Target, thymidylate kinase from Bifidobacterium longum subsp. infantis: MSGLFVSFEGVDGVGKTTQVERLRAYLEAQGRTVVVTREPGGTVLGKAIRQLLLHGVDGGAVDIAPRAEALLFAADRAQHVAETIRPALERGEVVITDRYLDSSLAYQAGGRELTPEEIRSLSMWATNNLLPDRTYLLDMDPALSHNRLEHAEDRMESAGSDFQSRTRQAFLDLAAAEPNRFHVIDASQSIEQVWSAIEADIQTLLRDNVADVDTVMARSGASTGAVTMGGVR

Starting design, a 63-residue minibinder: MSDAFDDIEVDDSDLRTIRRMIDEFNDIADDEAISNEEIREAAREAAALLQKLYDHFKRRASQ

The predicted pose of the binder on its target:
């Protein structure tokens, strides 16, 4: 089986962690080896960069220029891809990451004088063009997600409600631009309803993953009983 | 400064990786073929922040 790369995106408080763990357990029950990771902080170096970005070196607020911040997120992503994501995919494993390059596009572009094109170019360079096979966008009104976060005001009040709304809309715009990669899910639903949507969709990806292997076998001339009669079934 | 980084175990390989990133960002910052001064200054700032991180872990390793 070939590797499968899945990302979860959305503002904080939409239930990404719960759904990531359910997806991991489901895929393991299907016999897949699963790597669960995150950005920033998916490697030892990435954890250090995450602490730098969130808290600074001296424990005080750090006024990082937006372009320097973008470069640090890109460095974390480049290391994460090189050290963790790509090797797992090359082993035929499933990688589930909590945040990836779409987070940089949604959080960093626009309001901090960075264009989406600049951030995309940087991220594509950093990852050598590695995109998820599927991105699950857990979407919720920031007012509702705010009420669900126990510590939301400690972090979200410093960012402001307009920032939260622009970030949500940026995610939705990304999903609209790549409808085959993104699967948007209403995260205001119950945990079970959100999971049911993910489960139904991942089954499609698992079927296509097996079909790709059969197609490669047929092209190599190996007879396995796969569909090879001059067309795709 | 110690509490934000206390749970992060950094070895010599990690330190070499941080050093490599610092060098790459400084190369960008010093590259006169890159005409956009904002990009070069951003790379310089990123390198300086990573240098503080490197110095923190290097100091901790020597204690």
């Amino acid at each position: 089986m070939s590797g499968l790369f899945v990302s979860f995106e959305g503002v904080d408080g939409v239930g990404k962690t719960t759904q990531v763990e359910r997806l991991r357990a489901y895929l393991e029950a299907q016999g897949r080896t699963v790597v669960v990771t995150r950005e920033p902080g998916g490697t030892v170096l990435g954890k250090a960069i995450r602490q730098l970005l969130l808290h600074g070196v001296d424990g005080g607020a750090v006024d990082i220029a937006p372009r320097a911040e973008a470069l640090l997120f890109a460095a974390d992503r480049a290391q994460h891809v090189a050290e963790t994501i790509r090797p797992a995919l090359e082993r035929g494993e499933v990688v589930i990451t909590d945040r990836y390059l779409d987070s940089s596009l949604a959080y960093q572009a626009g309001g901090r004088e960075l264009t989406p094109e600049e951030i995309r170019s940087l991220s594509m360079w950093a990852t050598n063009n590695l995109l998820p096979d599927r991105t699950y966008l857990l979407d919720m009104d920031p007012a509702l997600s705010h009420n669900r976060l126990e510590h939301a005001e400690d972090r979200m009040e410093s960012a402001g409600s307009d920032f939260q709304s622009r970030t949500r809309q940026a995610f939705l715009d990304l999903a609209a631009a790549e409808p085959n990669r993104f699967h948007v899910i209403d995260a205001s639903q119950s945990i079970e309803q959100v999971w049911s949507a993910i489960e139904a969709d991942i089954q499609t990806l698992l079927r296509d993953n097996v079909a790709d292997v059969d197609t490669v076998m047929a092209r190599s001339g190996a007879s396995t009983g796969a569909v090879t009669m001059g067309g795709v079934r | 400064m110690s509490d934000a980084f206390d749970d992060i175990e950094v070895d010599d390989s990690d330190l070499r990786t941080i050093r490599r990133m610092i060098d790459e960002f400084n190369d960008i910052a010093d590259d006169e073929a890159i005409s956009n001064e904002e990009i070069r200054e951003a790379a310089r700032e990123a390198a300086a922040l990573l240098q503080k991180l490197y110095d923190h872990f290097k100091r901790r390793a020597s204690q």

The site is a largely helical surface with a hydrophobic middle, including target L45, A48, L52, L71, L72 and A75. Around it lie polar target residues, among them R67, Q79 and D58, the last in a loop. The binder lays two helices across this surface, while its N-terminal loop runs past target Q51 and V57. Below, target residues are labelled as such, and all others belong to the binder.

Nothing here is measured: the structures are computational predictions, and each outcome comes from scoring the modelled interface.

## Design 1: M21Y

Q: M21, in helix 1, rests against target L45, A75 and Q79. What does a tyrosine do here?

A: M21Y is expected to help, and this design becomes the current lead. The ring keeps those contacts and reaches target A78, and Y21 hydrogen-bonds to both the backbone and side chain of target Q79. Tyrosine probably suits this boundary between hydrophobic and polar surface.

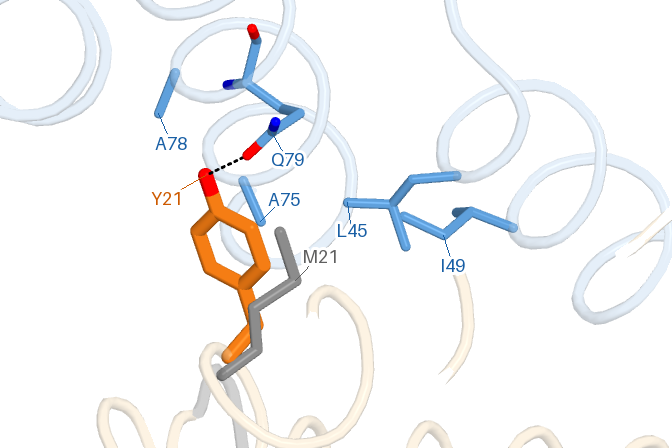
M21Y near target L45, A75 and Q79, with the old side chain gray, the new one orange and target residues blue. Dashes in these pictures mark polar contacts in a single prediction; the description keeps to bonds found in a majority of the models.

## Design 2: E45V

Q: E45, in helix 2, touches target I64 and A68 and hydrogen-bonds to the backbone of target A65. How does valine fare?

A: E45V is predicted to be very damaging, and the lead stands. The model cannot place the binder reliably, so there are no new contacts to read. Valine's branched shape may fit this spot in the helix poorly.

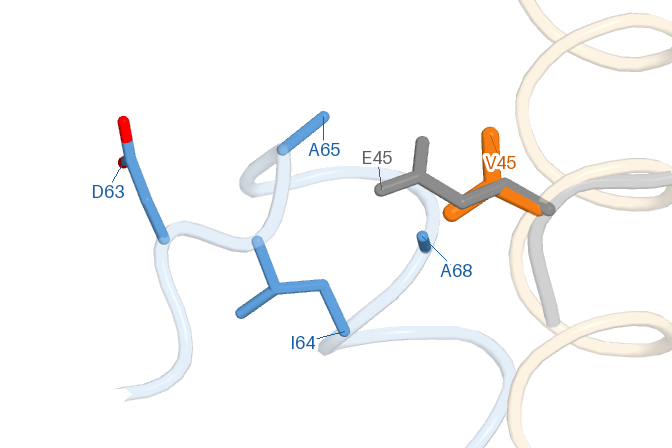
E45V beside target I64, A65 and A68.

## Design 3: A42G

Q: A42, in helix 2, sits against target R67 and A68. What follows from removing its methyl group?

A: The result is a much poorer predicted binder and is dropped. G42 only grazes target R67, A68 and L71, and L49 loses target I64. Glycine may loosen the helix and its packing, at least in this sequence.

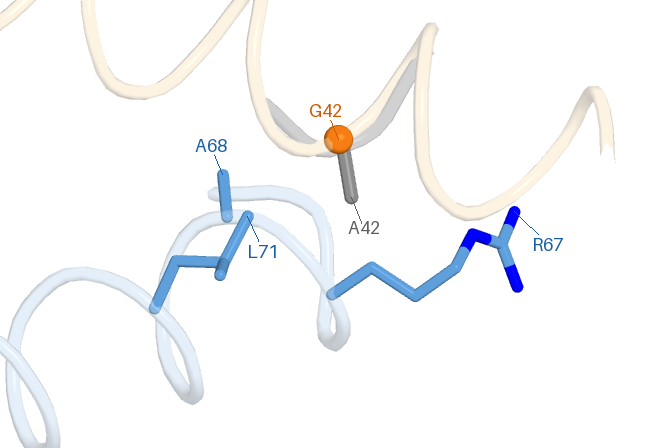
A42G beside target R67, A68 and L71.

## Design 4: I18S/I28F

Q: In helix 1, I18 just brushes target L45, and I28 has no consistent target contact. What happens with serine and phenylalanine, respectively?

A: By the model, this design is far less likely to bind, and it is set aside. No dependable binding pose emerges. The isoleucines may support the binder's own fold, but neither substitution can be blamed individually.

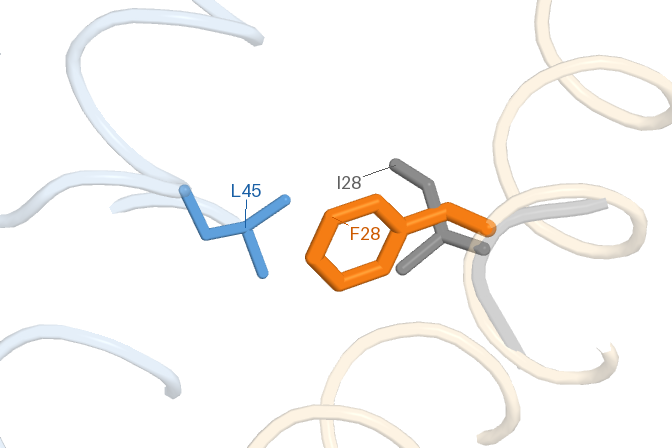
I28F with target L45, the old binder laid onto the new pose.

## Design 5: L50Q

Q: L50, in helix 2, lies against target L72. What does glutamine, similar in size but polar, do?

A: L50Q is expected to hurt badly, so leucine stays. The binder's placement becomes uncertain. A likely reason is that an amide is costly to bury against hydrophobic surface without a hydrogen-bond partner.

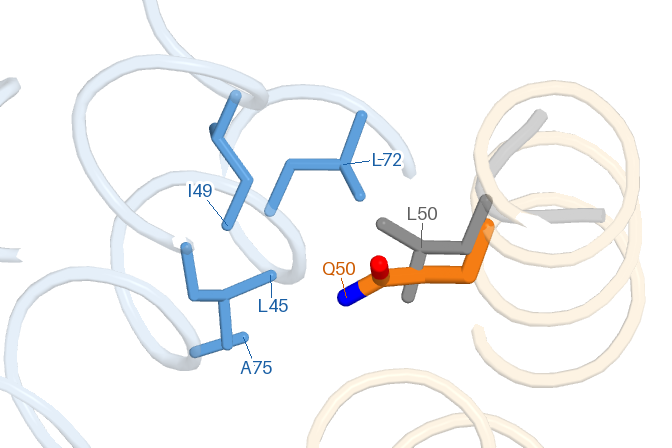
L50Q among target L45, I49, L72 and A75.

## Design 6: Y21W

Q: Y21 contacts target L45, A75 and A78 and hydrogen-bonds to target Q79. How does a larger ring compare?

A: The tryptophan design is predicted to bind more weakly, and tyrosine stays. W21 reaches target I49 and still touches target L45, A75 and Q79, but loses target A78 and the hydrogen bonds. The extra bulk apparently cannot replace what the hydroxyl supplies.

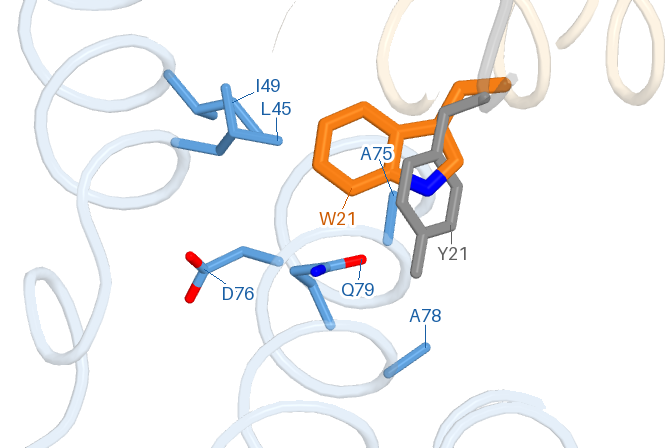
Y21W among target L45, I49, A75 and Q79.

## Design 7: Y21Q/E38Q

Q: Y21 bridges target L45, A75, A78 and Q79, while E38, in helix 2, forms a salt bridge with target R67. What if both become glutamine?

A: The pair is predicted to be highly damaging and is not kept. Q21 retains only target L45, and Q38 touches target R67 without the charge pairing. E45 also loses its bond to the target backbone. Either substitution could account for much of the decline.

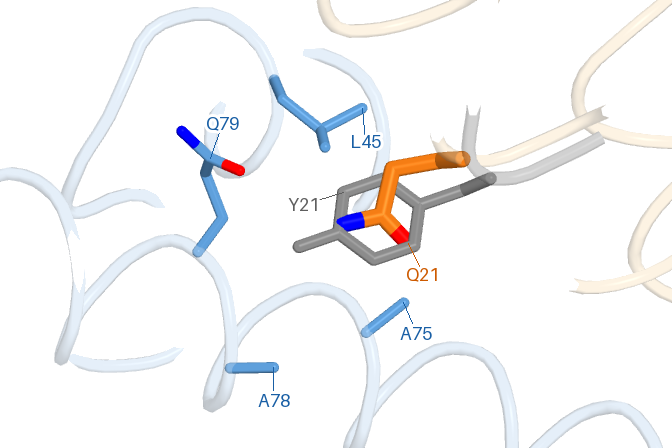
Y21Q with target L45, A75, A78 and Q79.

## Design 8: Y21W/L53M

Q: Y21 hydrogen-bonds to target Q79, and L53, in helix 2, touches target A48. How does tryptophan at 21 fare alongside methionine at 53?

A: This is a poorer predicted binder than the current lead, which stays. M53 adds contact with target L52, but W21 again lacks the bonds to target Q79, and R20 loses its own. Since Y21W alone is also unfavorable, methionine need not be at fault.

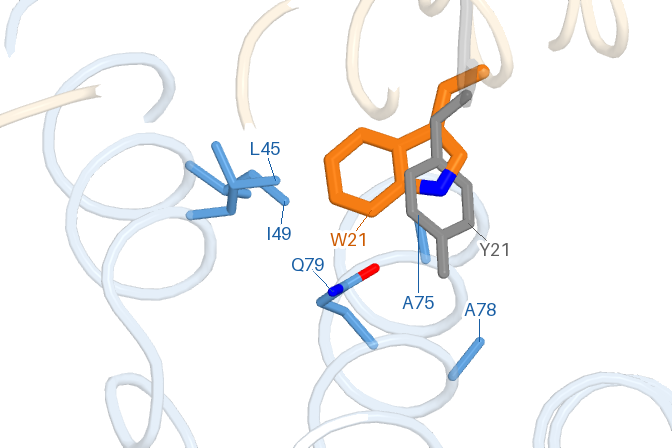
Y21W near target L45, I49, A75 and Q79.

## Design 9: A4N/A43I

Q: A4, in the N-terminal loop, touches target H55, and A43, in helix 2, skims target L71. What do asparagine and isoleucine bring?

A: Together they are expected to hurt greatly, and neither is kept. The model finds no trustworthy pose, so contacts cannot explain the result. Crowding at position 43 is one possibility.

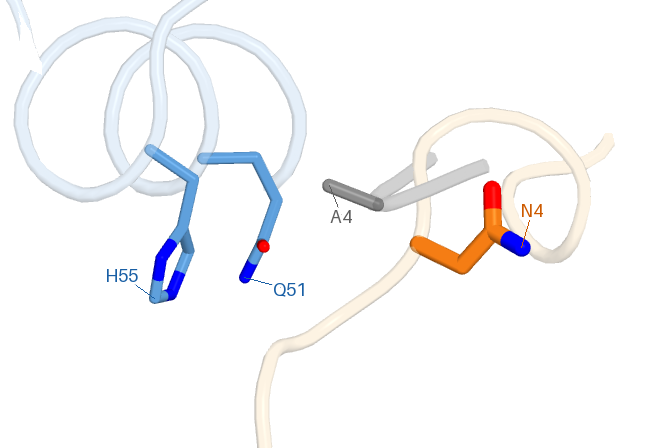
A4N beside target Q51 and H55.

## Design 10: A4P/I39F

Q: A4 touches target H55, while I39, in helix 2, makes no lasting target contact. What do proline and phenylalanine bring?

A: This design is predicted to bind more tightly and becomes the current lead. P4 keeps target H55, F39 reaches target L71, and H56 gains a hydrogen bond to target D58. The ring may extend the hydrophobic interface and proline may steady the loop, though their contributions are not separated here.

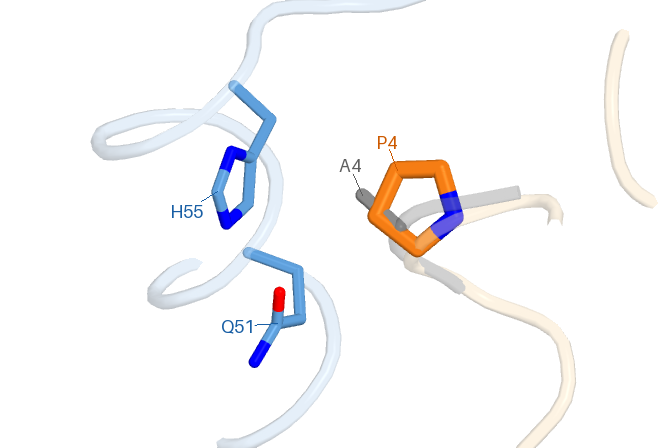
A4P beside target Q51 and H55.

## Design 11: T17V/A42G

Q: T17, in helix 1, rests on target Q79, and A42 on target R67. What happens with valine and glycine in their places?

A: The pair is predicted to be tolerated, with no gain, so the lead is unchanged. V17 adds target L45, while G42 again makes only glancing contact. Valine may offset the cost seen in design 3, or the lead's new F39 may make the alanine less important.

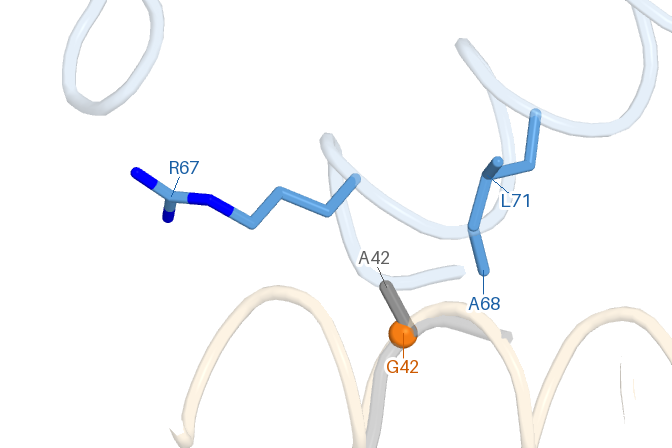
A42G near target R67, A68 and L71.

## Design 12: E45A

Q: E45 still touches target I64 and A68 and bonds to the backbone of target A65. What does trimming it to alanine do?

A: Predicted binding is about the same, and E45 stays. A45 scarcely reaches target A68, while L49 picks up target L72. The hydrogen bond thus looks dispensable here. That hints that valine's shape is the problem in design 2, although the lead has since changed.

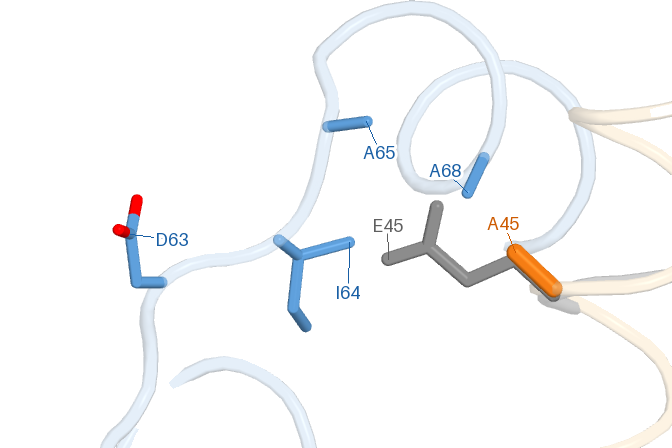
E45A beside target I64, A65 and A68.

## Design 13: L53V

Q: In the current lead, L53 contacts target A48 and L52. How does the shorter valine fare?

A: L53V is predicted to be advantageous and is carried forward. V53 keeps only target L52, and H56 loses its hold on target V57 and D58, so the contacts do not explain the gain. Perhaps a smaller side chain lets the helix settle with less strain.

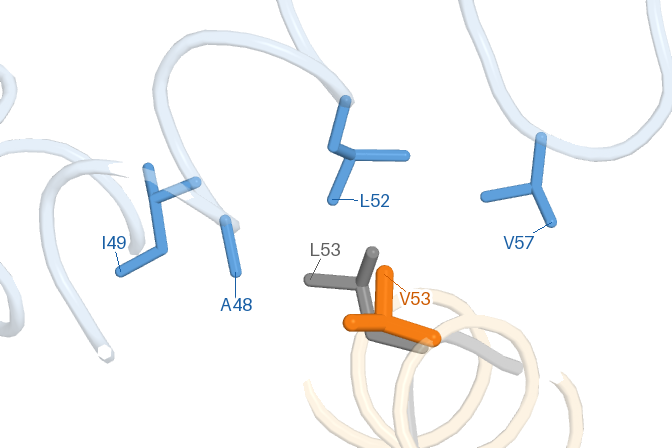
L53V among target A48, I49, L52 and V57.

## Design 14: E38Y/H56M

Q: E38 pairs with target R67, and H56, further along helix 2, now only grazes target V57 and D58. What do tyrosine and methionine do?

A: The model makes this design less likely to bind, and it is dropped. Y38 lies against target R67 and M56 against target V57, but the salt bridge at 38 disappears, as does that between R59 and target D58. The added packing seems not to repay the lost charge pairing.

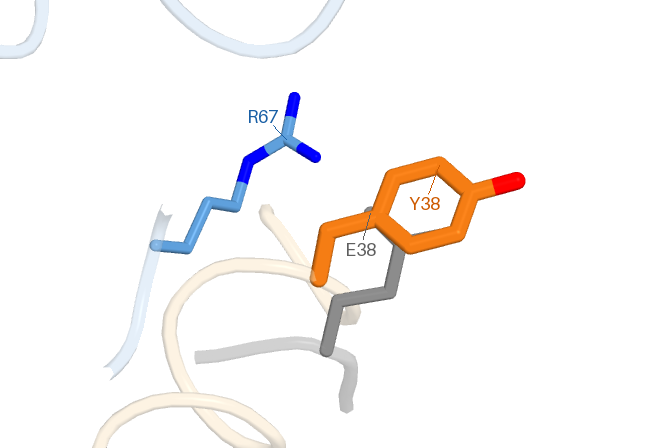
E38Y beside target R67.

## Design 15: P4D

Q: P4 sits against target H55. What happens with an aspartate in this loop position?

A: P4D is predicted to be neutral, and proline stays. D4 only brushes target Q51, but neighboring D3 takes over the contact with target H55 and bonds through its backbone to target Q51. The loop appears able to compensate, so proline is probably not essential.

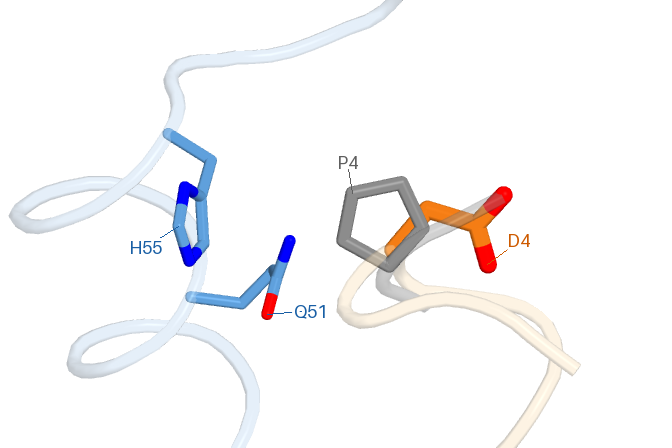
P4D beside target Q51 and H55.

## Design 16: R20N

Q: R20, in helix 1, hydrogen-bonds to target Q79. How does asparagine compare?

A: R20N is expected to hurt, so arginine remains. N20 loses that bond and makes only faint contact with target T228 and M229. The salt bridge from E38 to target R67 also goes. Asparagine is probably too short to stand in for arginine.

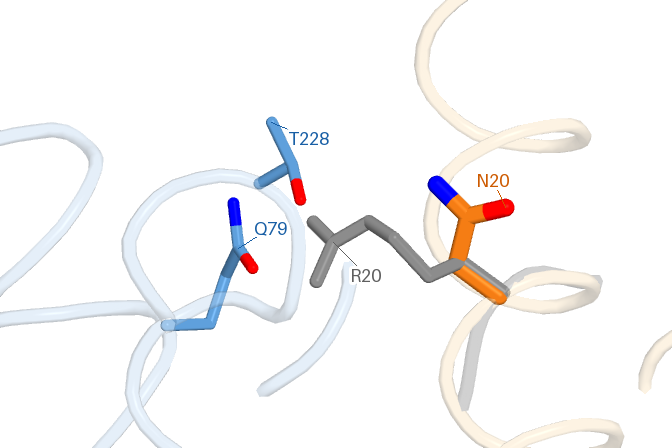
R20N with target Q79 and T228.

## Design 17: E38Q/V53W

Q: E38 forms its salt bridge with target R67, and V53 touches target L52. What follows from glutamine at 38 and tryptophan at 53?

A: The design is a far poorer predicted binder, and the lead holds. No reliable pose is found. Tryptophan may overfill a position where valine outperforms leucine, but the simultaneous loss of charge prevents assigning blame.

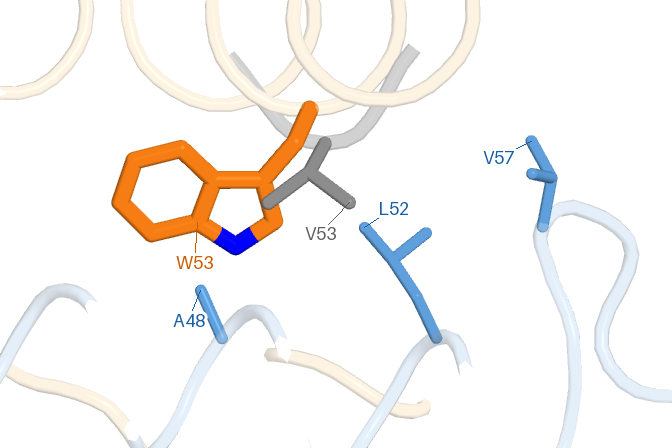
V53W near target A48, L52 and V57.

## Design 18: T17L/A46F

Q: T17 touches target Q79, and A46, in helix 2, touches target L72. How do leucine and phenylalanine fare?

A: They are predicted to be severely damaging together and are discarded. The model cannot settle the binder on the site. A46 lies in the middle of the binding face, where a ring may not fit, though T17L could also contribute.

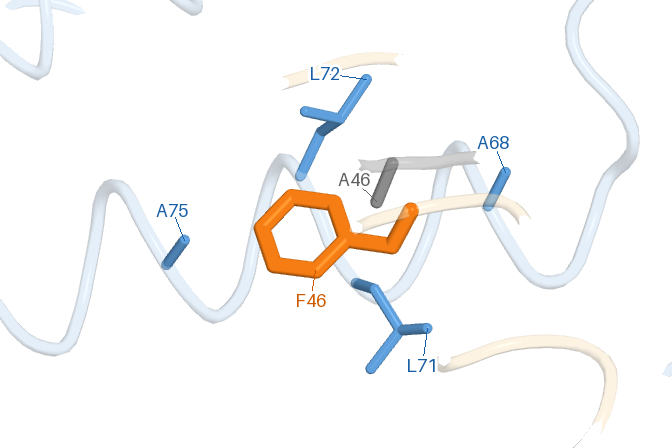
A46F among target A68, L71, L72 and A75.

## Design 19: F5Y

Q: F5, in the N-terminal loop, rests on target A48, Q51 and V57. What does adding a hydroxyl do?

A: F5Y is expected to help slightly and joins the lead. Y5 gives up target A48, keeps target Q51 and V57, and hydrogen-bonds to the backbone of target L52 and G56. H56 also regains its bond to target D58. These polar contacts plausibly supply the small gain.

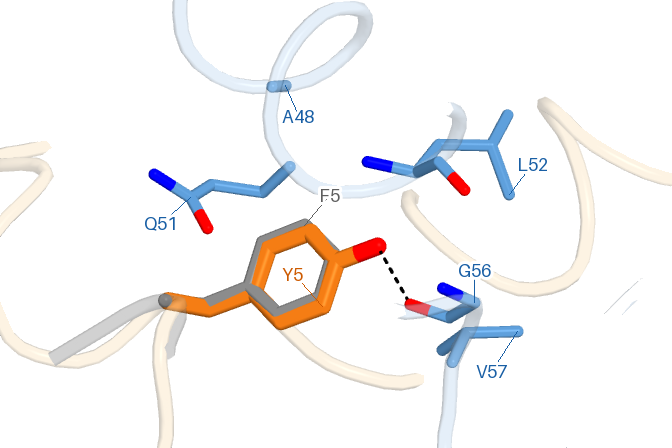
F5Y among target Q51, L52, G56 and V57.

## What the target wants

The best design overall carries A4P/F5Y/M21Y/I39F/L53V and is a far better predicted binder than the starting design.

Final sequence: MSDPYDDIEVDDSDLRTIRRYIDEFNDIADDEAISNEEFREAAREAAALLQKVYDHFKRRASQ

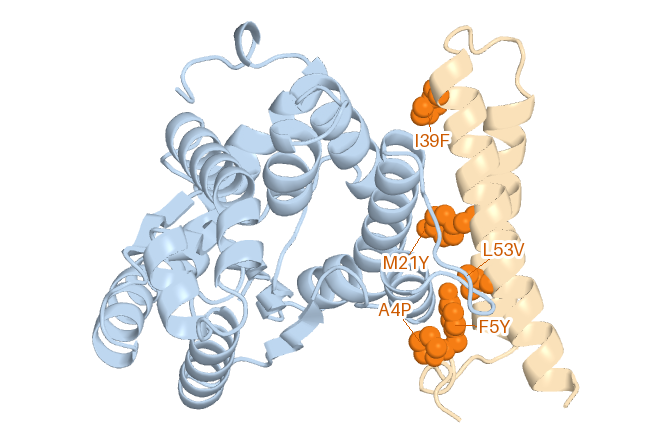
The final complex, with the target pale blue, the binder pale orange and side chains that differ from the start as orange spheres.

The predictions favor a hydrophobic center, with F25 and F39 on target L71, A46 and L50 on target L72, and L49 and a compact V53 on target L52. At the edges they favor tyrosines that both pack and hydrogen-bond: Y21 with target Q79 and, more modestly, Y5 with the backbone of target L52 and G56. They also favor keeping the long R20 for target Q79, and probably the acidic E38 for target R67, although E38 is never changed alone. Position 4 accepts proline or aspartate, and position 45 glutamate or alanine.

The same predictions argue against glutamine at 50, valine at 45 and tryptophan at 21, and make glycine at 42 a risk that depends on context. Large rings at 46 and 53 and disturbance of the isoleucines at 18 and 28 also look unfavorable, though that evidence comes only from paired substitutions.